# Tuning a nanobody against a seryl-tRNA synthetase

The target was serine--tRNA ligase, the enzyme that attaches serine to its tRNA, from a Marine Group I thaumarchaeote; the sequence used may represent a single domain. The site was mostly helical, with a nonpolar stretch flanked by charged side chains and an adjoining loop.

Target sequence: MKNRQRKNLRRQGAIERIEPTIEKYEKILPAEKELLKLMRKEKDLPPNNIPMMEKKIKQFEKKLERAKNTLENTKANLNG

Starting nanobody: EVQLVESGGGLVQAGGSLRLSCVASGINFKYDTLAWYRQPPGNERDWVATIFKKITAYADSVKGRFTVSRDNAKNTLYLQMNSLEPEDTATYYCWDDDRQIWGQGTLVTVSS

Co-folded model of the target and the binder:
């Protein structure tokens, strides 16, 4: 009883830390992609700006996917 | 210590204008991607505008009414908001995308 309650409190704490991270990346990624679209139309932009922005977006997408997977696993363990 | 401090919010009548400022301390904005987000009361934080070098991008809901700009000498990001509507009521946040930090927010209330 008490050991199960302690594990669930830790898992709930982890969920509370993970959900804001997911919300952040879900809100900023569309803005980043719109900026990249406009950067591709700009003829005078230094050539390395596009690859750097593409890399940043990939890194953010990876972080978002990892956070979603961790959240899903943590919620599943609450039920177990 | 790194801080972003927004100012310029307040109460304004529909159709009016406001200019928001965001001043950075402890960092140099010069080469950073900077943005404005807003959080209407009881709602999620939504993107408003982004600036990178000479490139600006806007959410559809503010395009044509809002203008984002920067003054690198003053280390300041601006948002000029014209033709304000009650739906623009929100806390406005400065965002430095490179450093992944938020400002504290400034409240804009648009009354009809």
């Amino acid at each position: 009883m008490k050991n199960r309650q302690r594990k669930n409190l830790r898992r709930q704490g982890a969920i509370e830390r993970i959900e804001p991270t997911i919300e952040k990346y879900e809100k900023i990624l569309p803005a980043e992609k719109e900026l990249l679209k406009l950067m591709r139309k700009e003829k005078d932009l230094p050539p390395n700006n596009i690859p750097m922005m593409e890399k940043k977006i990939k890194q953010f997408e990876k972080k978002l996917e990892r956070a979603k997977n961790t959240l899903e696993n943590t919620k599943a363990n609450l039920n177990g | 210590e790194v801080q972003l401090v927004e100012s310029g919010g307040g109460l304004v009548q529909a159709g009016g204008s406001l200019r928001l400022s965001c001043v950075a301390s402890g960092i140099n904005f010069k080469y950073d991607t900077l943005a404005w987000y807003r959080q209407p009361p009881g709602n999620e934080r939504d993107w408003v505008a982004t600036i990178f070098k000479k490139i600006t991008a806007y959410a559809d809901s503010v395009k044509g009414r809002f203008t984002v700009s920067r003054d690198n000498a003053k280390n300041t990001l601006y948002l000029q908001m014209n033709s304000l509507e009650p739906e623009d009521t929100a806390t406005y946040y400065c965002w430095d995308d490179d450093r992944q930090i938020w400002g504290q927010g400034t409240l804009v209330t648009v009354s009809s």

Residues are numbered sequentially along each chain, not by an antibody convention. Binding was never measured: every structure and outcome here came from a predictive model.

Initially, the binder's CDR2 lay against target L35, M39 and the loop around E42, while CDR3 reached target K24, I28 and K56. The framework also took part, with Y37 on target I28, W47 on target A31 and E34, and E44 and D46 paired with target K27. Each mutation was made in the binder, on the running best.

## 1. Q100→E

Introducing Q100→E was predicted to raise binding. In CDR3, Q100 had hydrogen-bonded to target K24. Glutamate formed salt bridges with target K24 and K63, hydrogen-bonded to Y25 and packed against F60. Elsewhere, binder K53 and D98 engaged target N49 and K56, respectively. A negative charge seemed well suited to the flanking lysines, and this mutant became the running best.

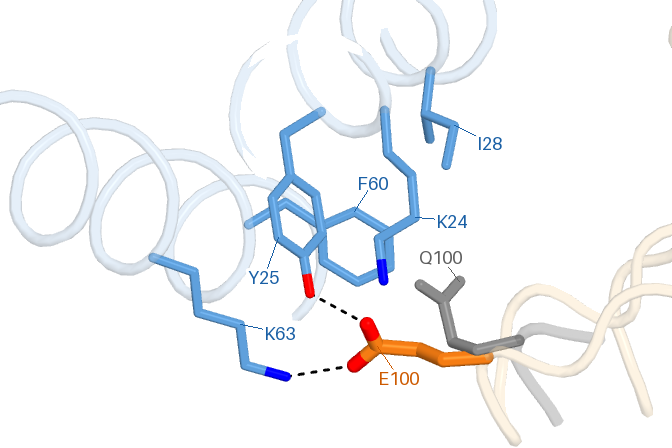
Q100→E, with the old side chain gray, the new one orange, and target K24, Y25, F60 and K63 blue. In every panel, a dashed line is a polar contact in that particular model; the text counts only contacts that most of the models share.

## 2. E100→Y

E100→Y greatly impaired predicted binding. Tyrosine still rested on target F60 but gave up the salt bridges and the hydrogen bond to Y25. Binder R45 also came near target K24, a like charge. Aromatic packing apparently could not replace the carboxylate, so E100 stayed.

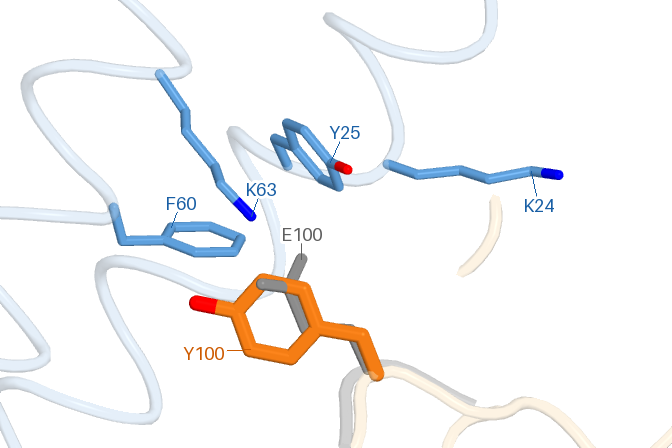
E100→Y beside target K24, Y25, F60 and K63.

## 3. I55→G

I55→G was evaluated for its effect on binding, and the computed verdict was strongly unfavorable. From CDR2, I55 had nestled among target L35, L38, M39, E42 and L45. With glycine, the model could not place the binder reliably. Removing the side chain presumably left this largely nonpolar patch uncovered and may have loosened the loop.

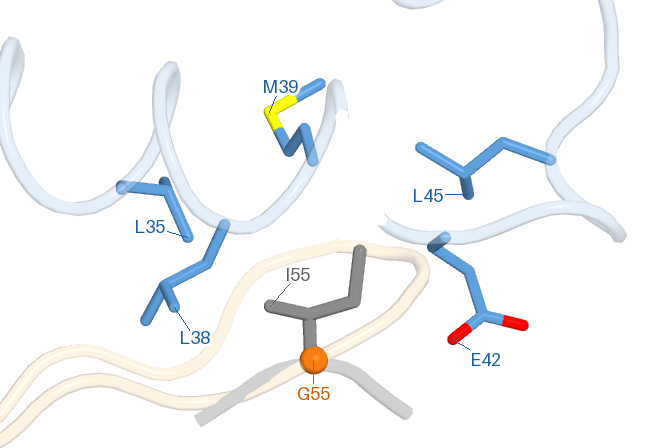
I55→G overlaid on the earlier pose, with target L35, L38, M39, E42 and L45.

## 4. A57→W

Following A57→W, modelled binding was sharply reduced. The CDR2 alanine had only grazed target E34 and L38, and the mutant yielded no trustworthy binding arrangement. Tryptophan may have been too bulky for the space beside the helix, so alanine was retained.

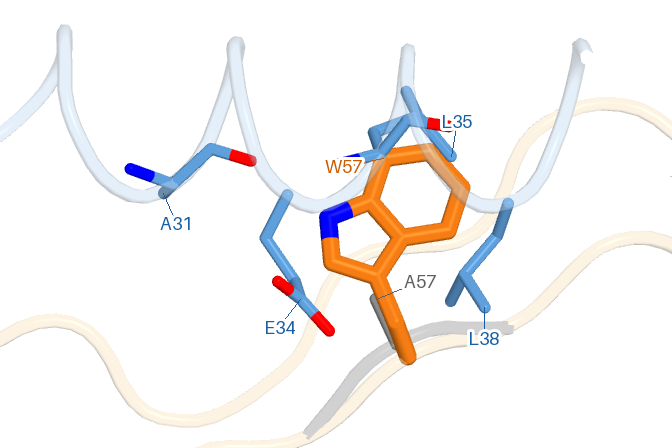
A57→W overlaid on the earlier pose, with target A31, E34, L35 and L38.

## 5. E100→F

Set against E100→F, the running best was predicted to be much the better binder. Phenylalanine packed on target Y25 and F60 but could not pair with K24 or K63. Both aromatic replacements thus pointed to charge as the valuable feature here.

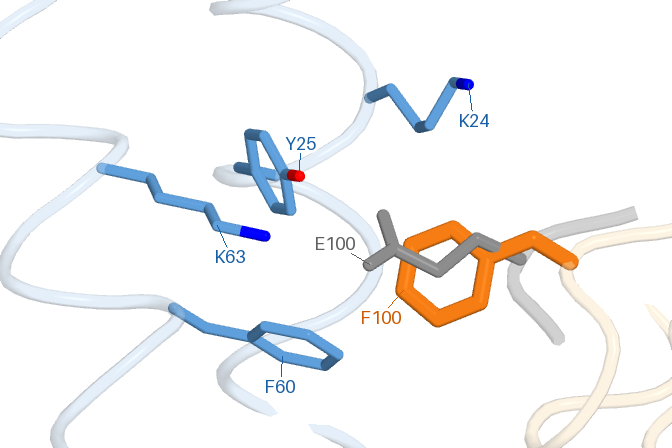
E100→F beside target K24, Y25, F60 and K63.

## 6. D97→N

Introducing D97→N was expected to leave binding about the same. In CDR3, D97 had bridged to target K56 and touched F60, but sat near the like-charged E32. Asparagine hydrogen-bonded to E32 and kept the F60 contact, while binder E100 replaced D97 and D98 as the partner of K56. Relieved repulsion may have offset the lost pairings, and the mutation was not adopted.

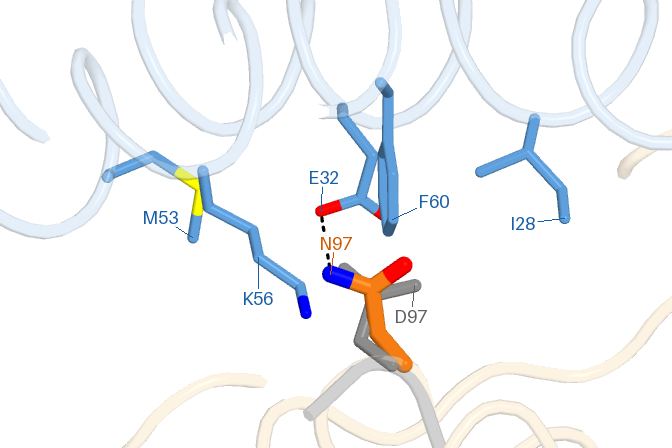
D97→N with target E32, K56 and F60.

## 7. F52→V

F52→V severely impaired binding in the model. The CDR2 phenylalanine had lain across target L35, M39 and N49, whereas the valine mutant had no dependable pose. Lost ring packing was a plausible contributor, but there were no new contacts to inspect.

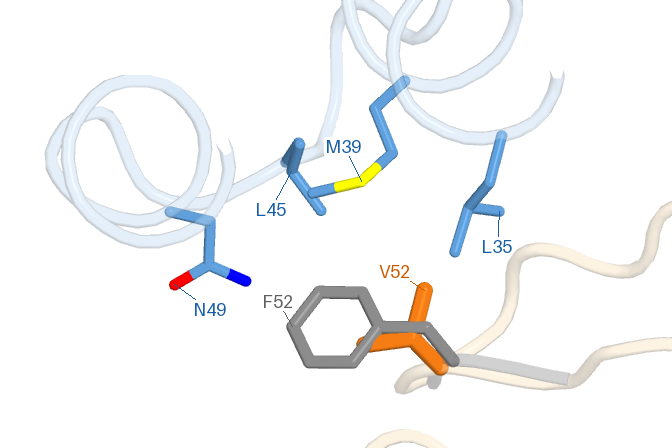
F52→V with target L35, M39 and N49.

## 8. F52→R

F52→R was assessed, and the predicted effect on binding was unfavorable. Arginine reached the same target residues and added a hydrogen bond to N49. However, binder K54 lost its salt bridge to target D44, and binder I55 left target L38. A flexible, charged chain probably suited this surface less well than a ring, and F52 stayed.

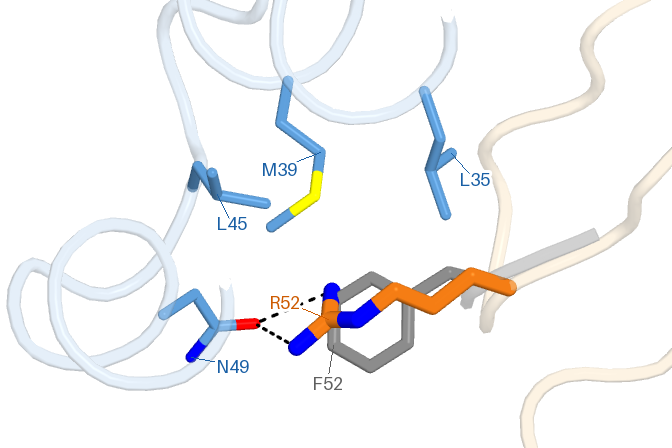
F52→R with target L35, M39 and N49.

## 9. D97→S

Following D97→S, predicted binding was enhanced. Serine gave up the salt bridge and the contact with target F60, but hydrogen-bonded to both target E32 and K56. Binder T50 also settled onto target L35. A hydroxyl can both donate and accept hydrogen bonds, which likely let it serve these oppositely charged neighbors where asparagine had engaged only E32. This mutant, carrying Q100→E/D97→S, became the running best.

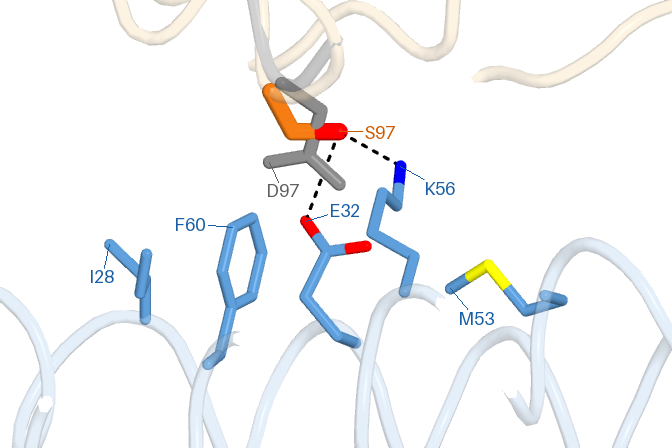
D97→S with target E32, K56 and F60.

## 10. F52→L

Against F52→L, the running best remained the better binder in the prediction. Leucine covered target L35 and M39 but missed N49. Binder K53 also lost target N49, and binder K54 loosened its hold on the target loop, although binder T33 gained a hydrogen bond to target K56. Hydrophobicity alone seemed insufficient.

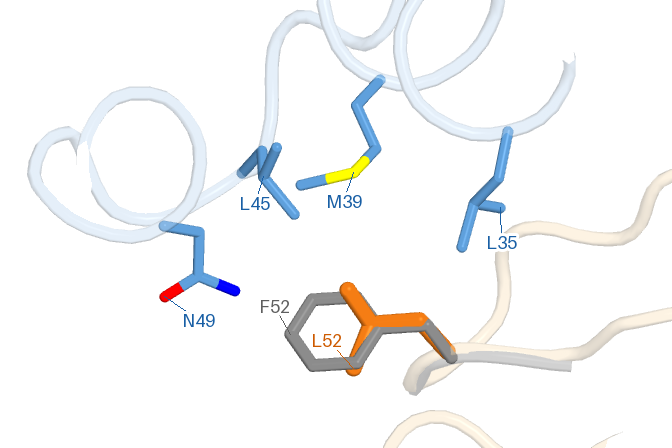
F52→L with target L35, M39 and N49.

## 11. D98→M

Introducing D98→M was predicted to lower binding. The CDR3 aspartate had formed a salt bridge with target K56, while methionine found no lasting partner. With position 97 now neutral, D98 may have been an important counter-charge for that lysine, and it was kept.

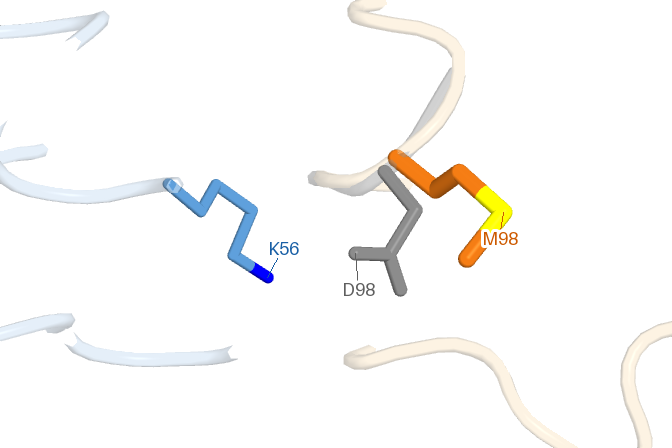
D98→M near target K56.

## 12. F52→A

F52→A weakened modelled binding. Alanine reached only target L35, and binder W47, K53 and I55 lost contact with target E34, N49 and L38, respectively. The ring therefore seemed to support neighboring interactions too. The contacts did not explain why alanine was less damaging than the larger valine.

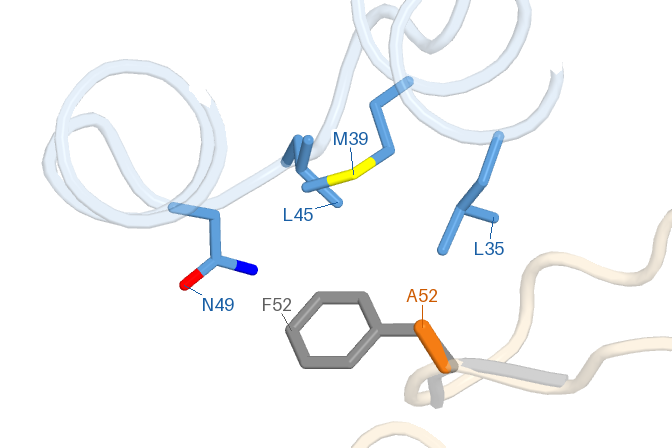
F52→A with target L35, M39 and N49.

## 13. A57→H

A57→H was evaluated, and its computed effect on binding was roughly neutral. Histidine packed against target E34 and L38, which alanine had only brushed, and binder T33 met target L35. Meanwhile, binder W47, T50 and K53 lost contacts. This ring, smaller than tryptophan's, apparently fitted but merely traded interactions, so A57 stayed.

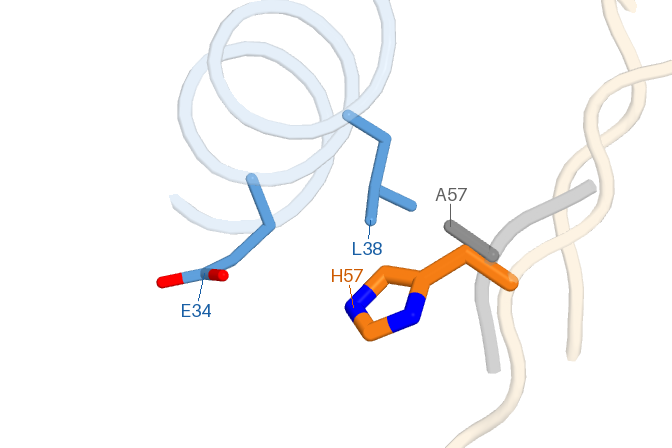
A57→H beside target E34 and L38.

## 14. F52→Y

Following F52→Y, predicted binding was essentially unaltered. Tyrosine preserved the packing on target L35, M39 and N49 and added a hydrogen bond to N49. As the only tolerated replacement among those tried, it suggested that the aromatic ring was what mattered. The running best kept phenylalanine.

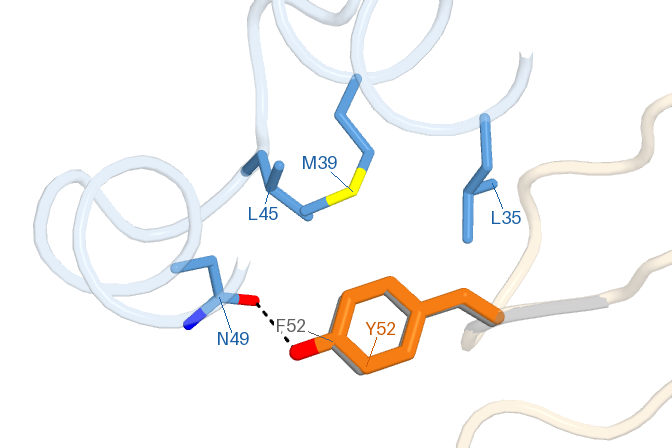
F52→Y with target L35, M39 and N49.

## 15. D98→K

Compared with D98→K, the running best was expected to bind better. Lysine made only glancing contact with target K56 and put a positive charge where a salt bridge had been. Since neutral methionine had also fared worse, losing the acid was the likely common cause.

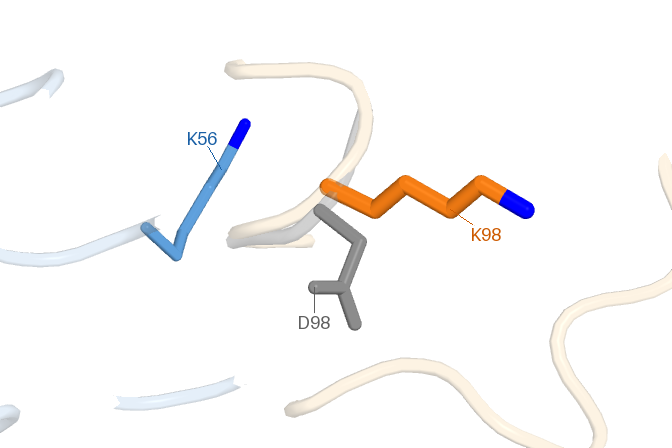
D98→K near target K56.

## 16. W95→S

Introducing W95→S lowered predicted binding. The CDR3 tryptophan had packed against target I28, whereas serine made no persistent contact. Binder Y37 and R45 gained contacts with target K27, but these apparently could not make up for the lost nonpolar cover. W95 was retained.

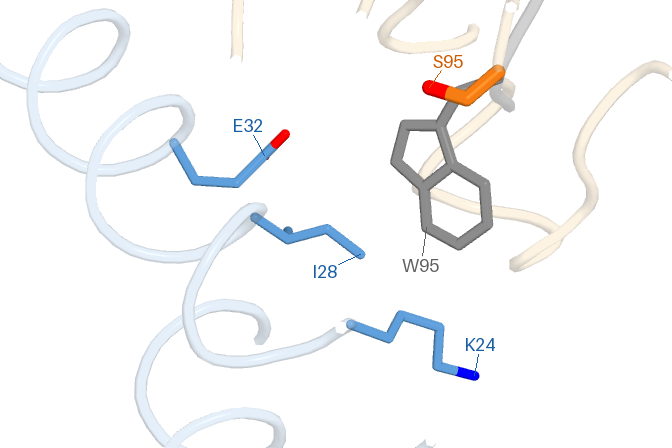
W95→S with target K24, I28 and E32.

## 17. K54→R

K54→R made little difference to computed binding and was not carried forward. The CDR2 lysine had formed salt bridges with target E42 and D44, while arginine only skimmed E42. These pairings may have contributed little, as is common for charges exposed to water.

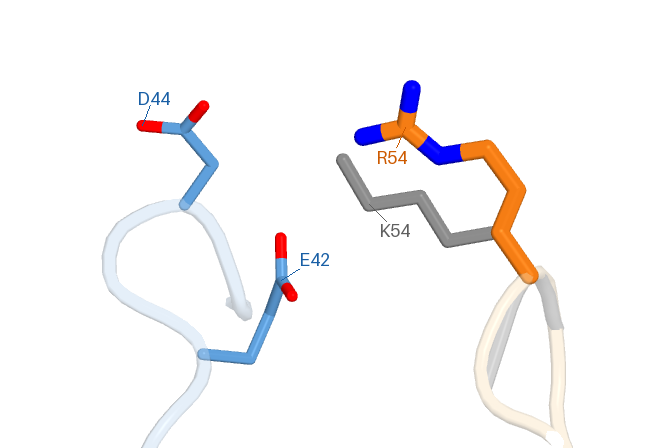
K54→R near target E42 and D44.

## What the target wants from a binder

The best design overall carried Q100→E/D97→S. It was predicted to bind far better than the starting nanobody, with a confidently modelled interface.

Final nanobody: EVQLVESGGGLVQAGGSLRLSCVASGINFKYDTLAWYRQPPGNERDWVATIFKKITAYADSVKGRFTVSRDNAKNTLYLQMNSLEPEDTATYYCWDSDREIWGQGTLVTVSS

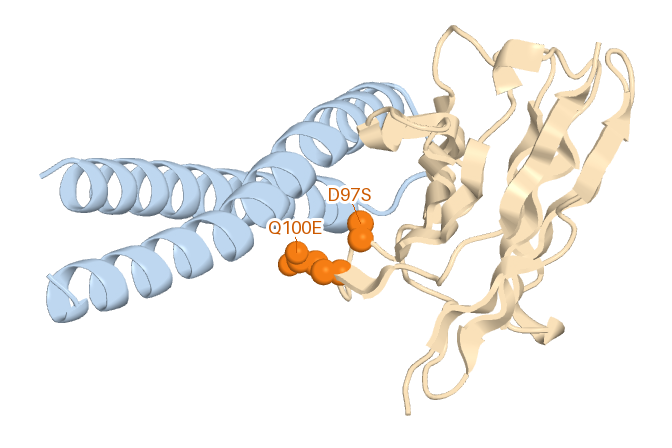
The final complex, with the target pale blue, the binder pale orange, and side chains that differ from the start as orange spheres.

The predictions favored substantial nonpolar side chains over the target's hydrophobic stretch: phenylalanine or tyrosine at binder position 52 against L35 and M39, isoleucine at 55 among L35, L38, M39 and L45, and tryptophan at 95 on I28. The framework contacts with target K27, I28, A31 and E34 were present in the final design, but their importance went untested.

In CDR3, the predictions favored matching the local charge: glutamate at 100 between target K24 and K63, aspartate at 98 facing K56, and a small, neutral hydroxyl at 97 between E32 and K56. Binder position 54 accepted lysine or arginine, and 57 accepted alanine or histidine.

The changes to avoid, according to the model, were a nonaromatic residue at 52, stripping back the side chain at 55 or 95, tryptophan at 57, and giving up the acid at 98 or 100.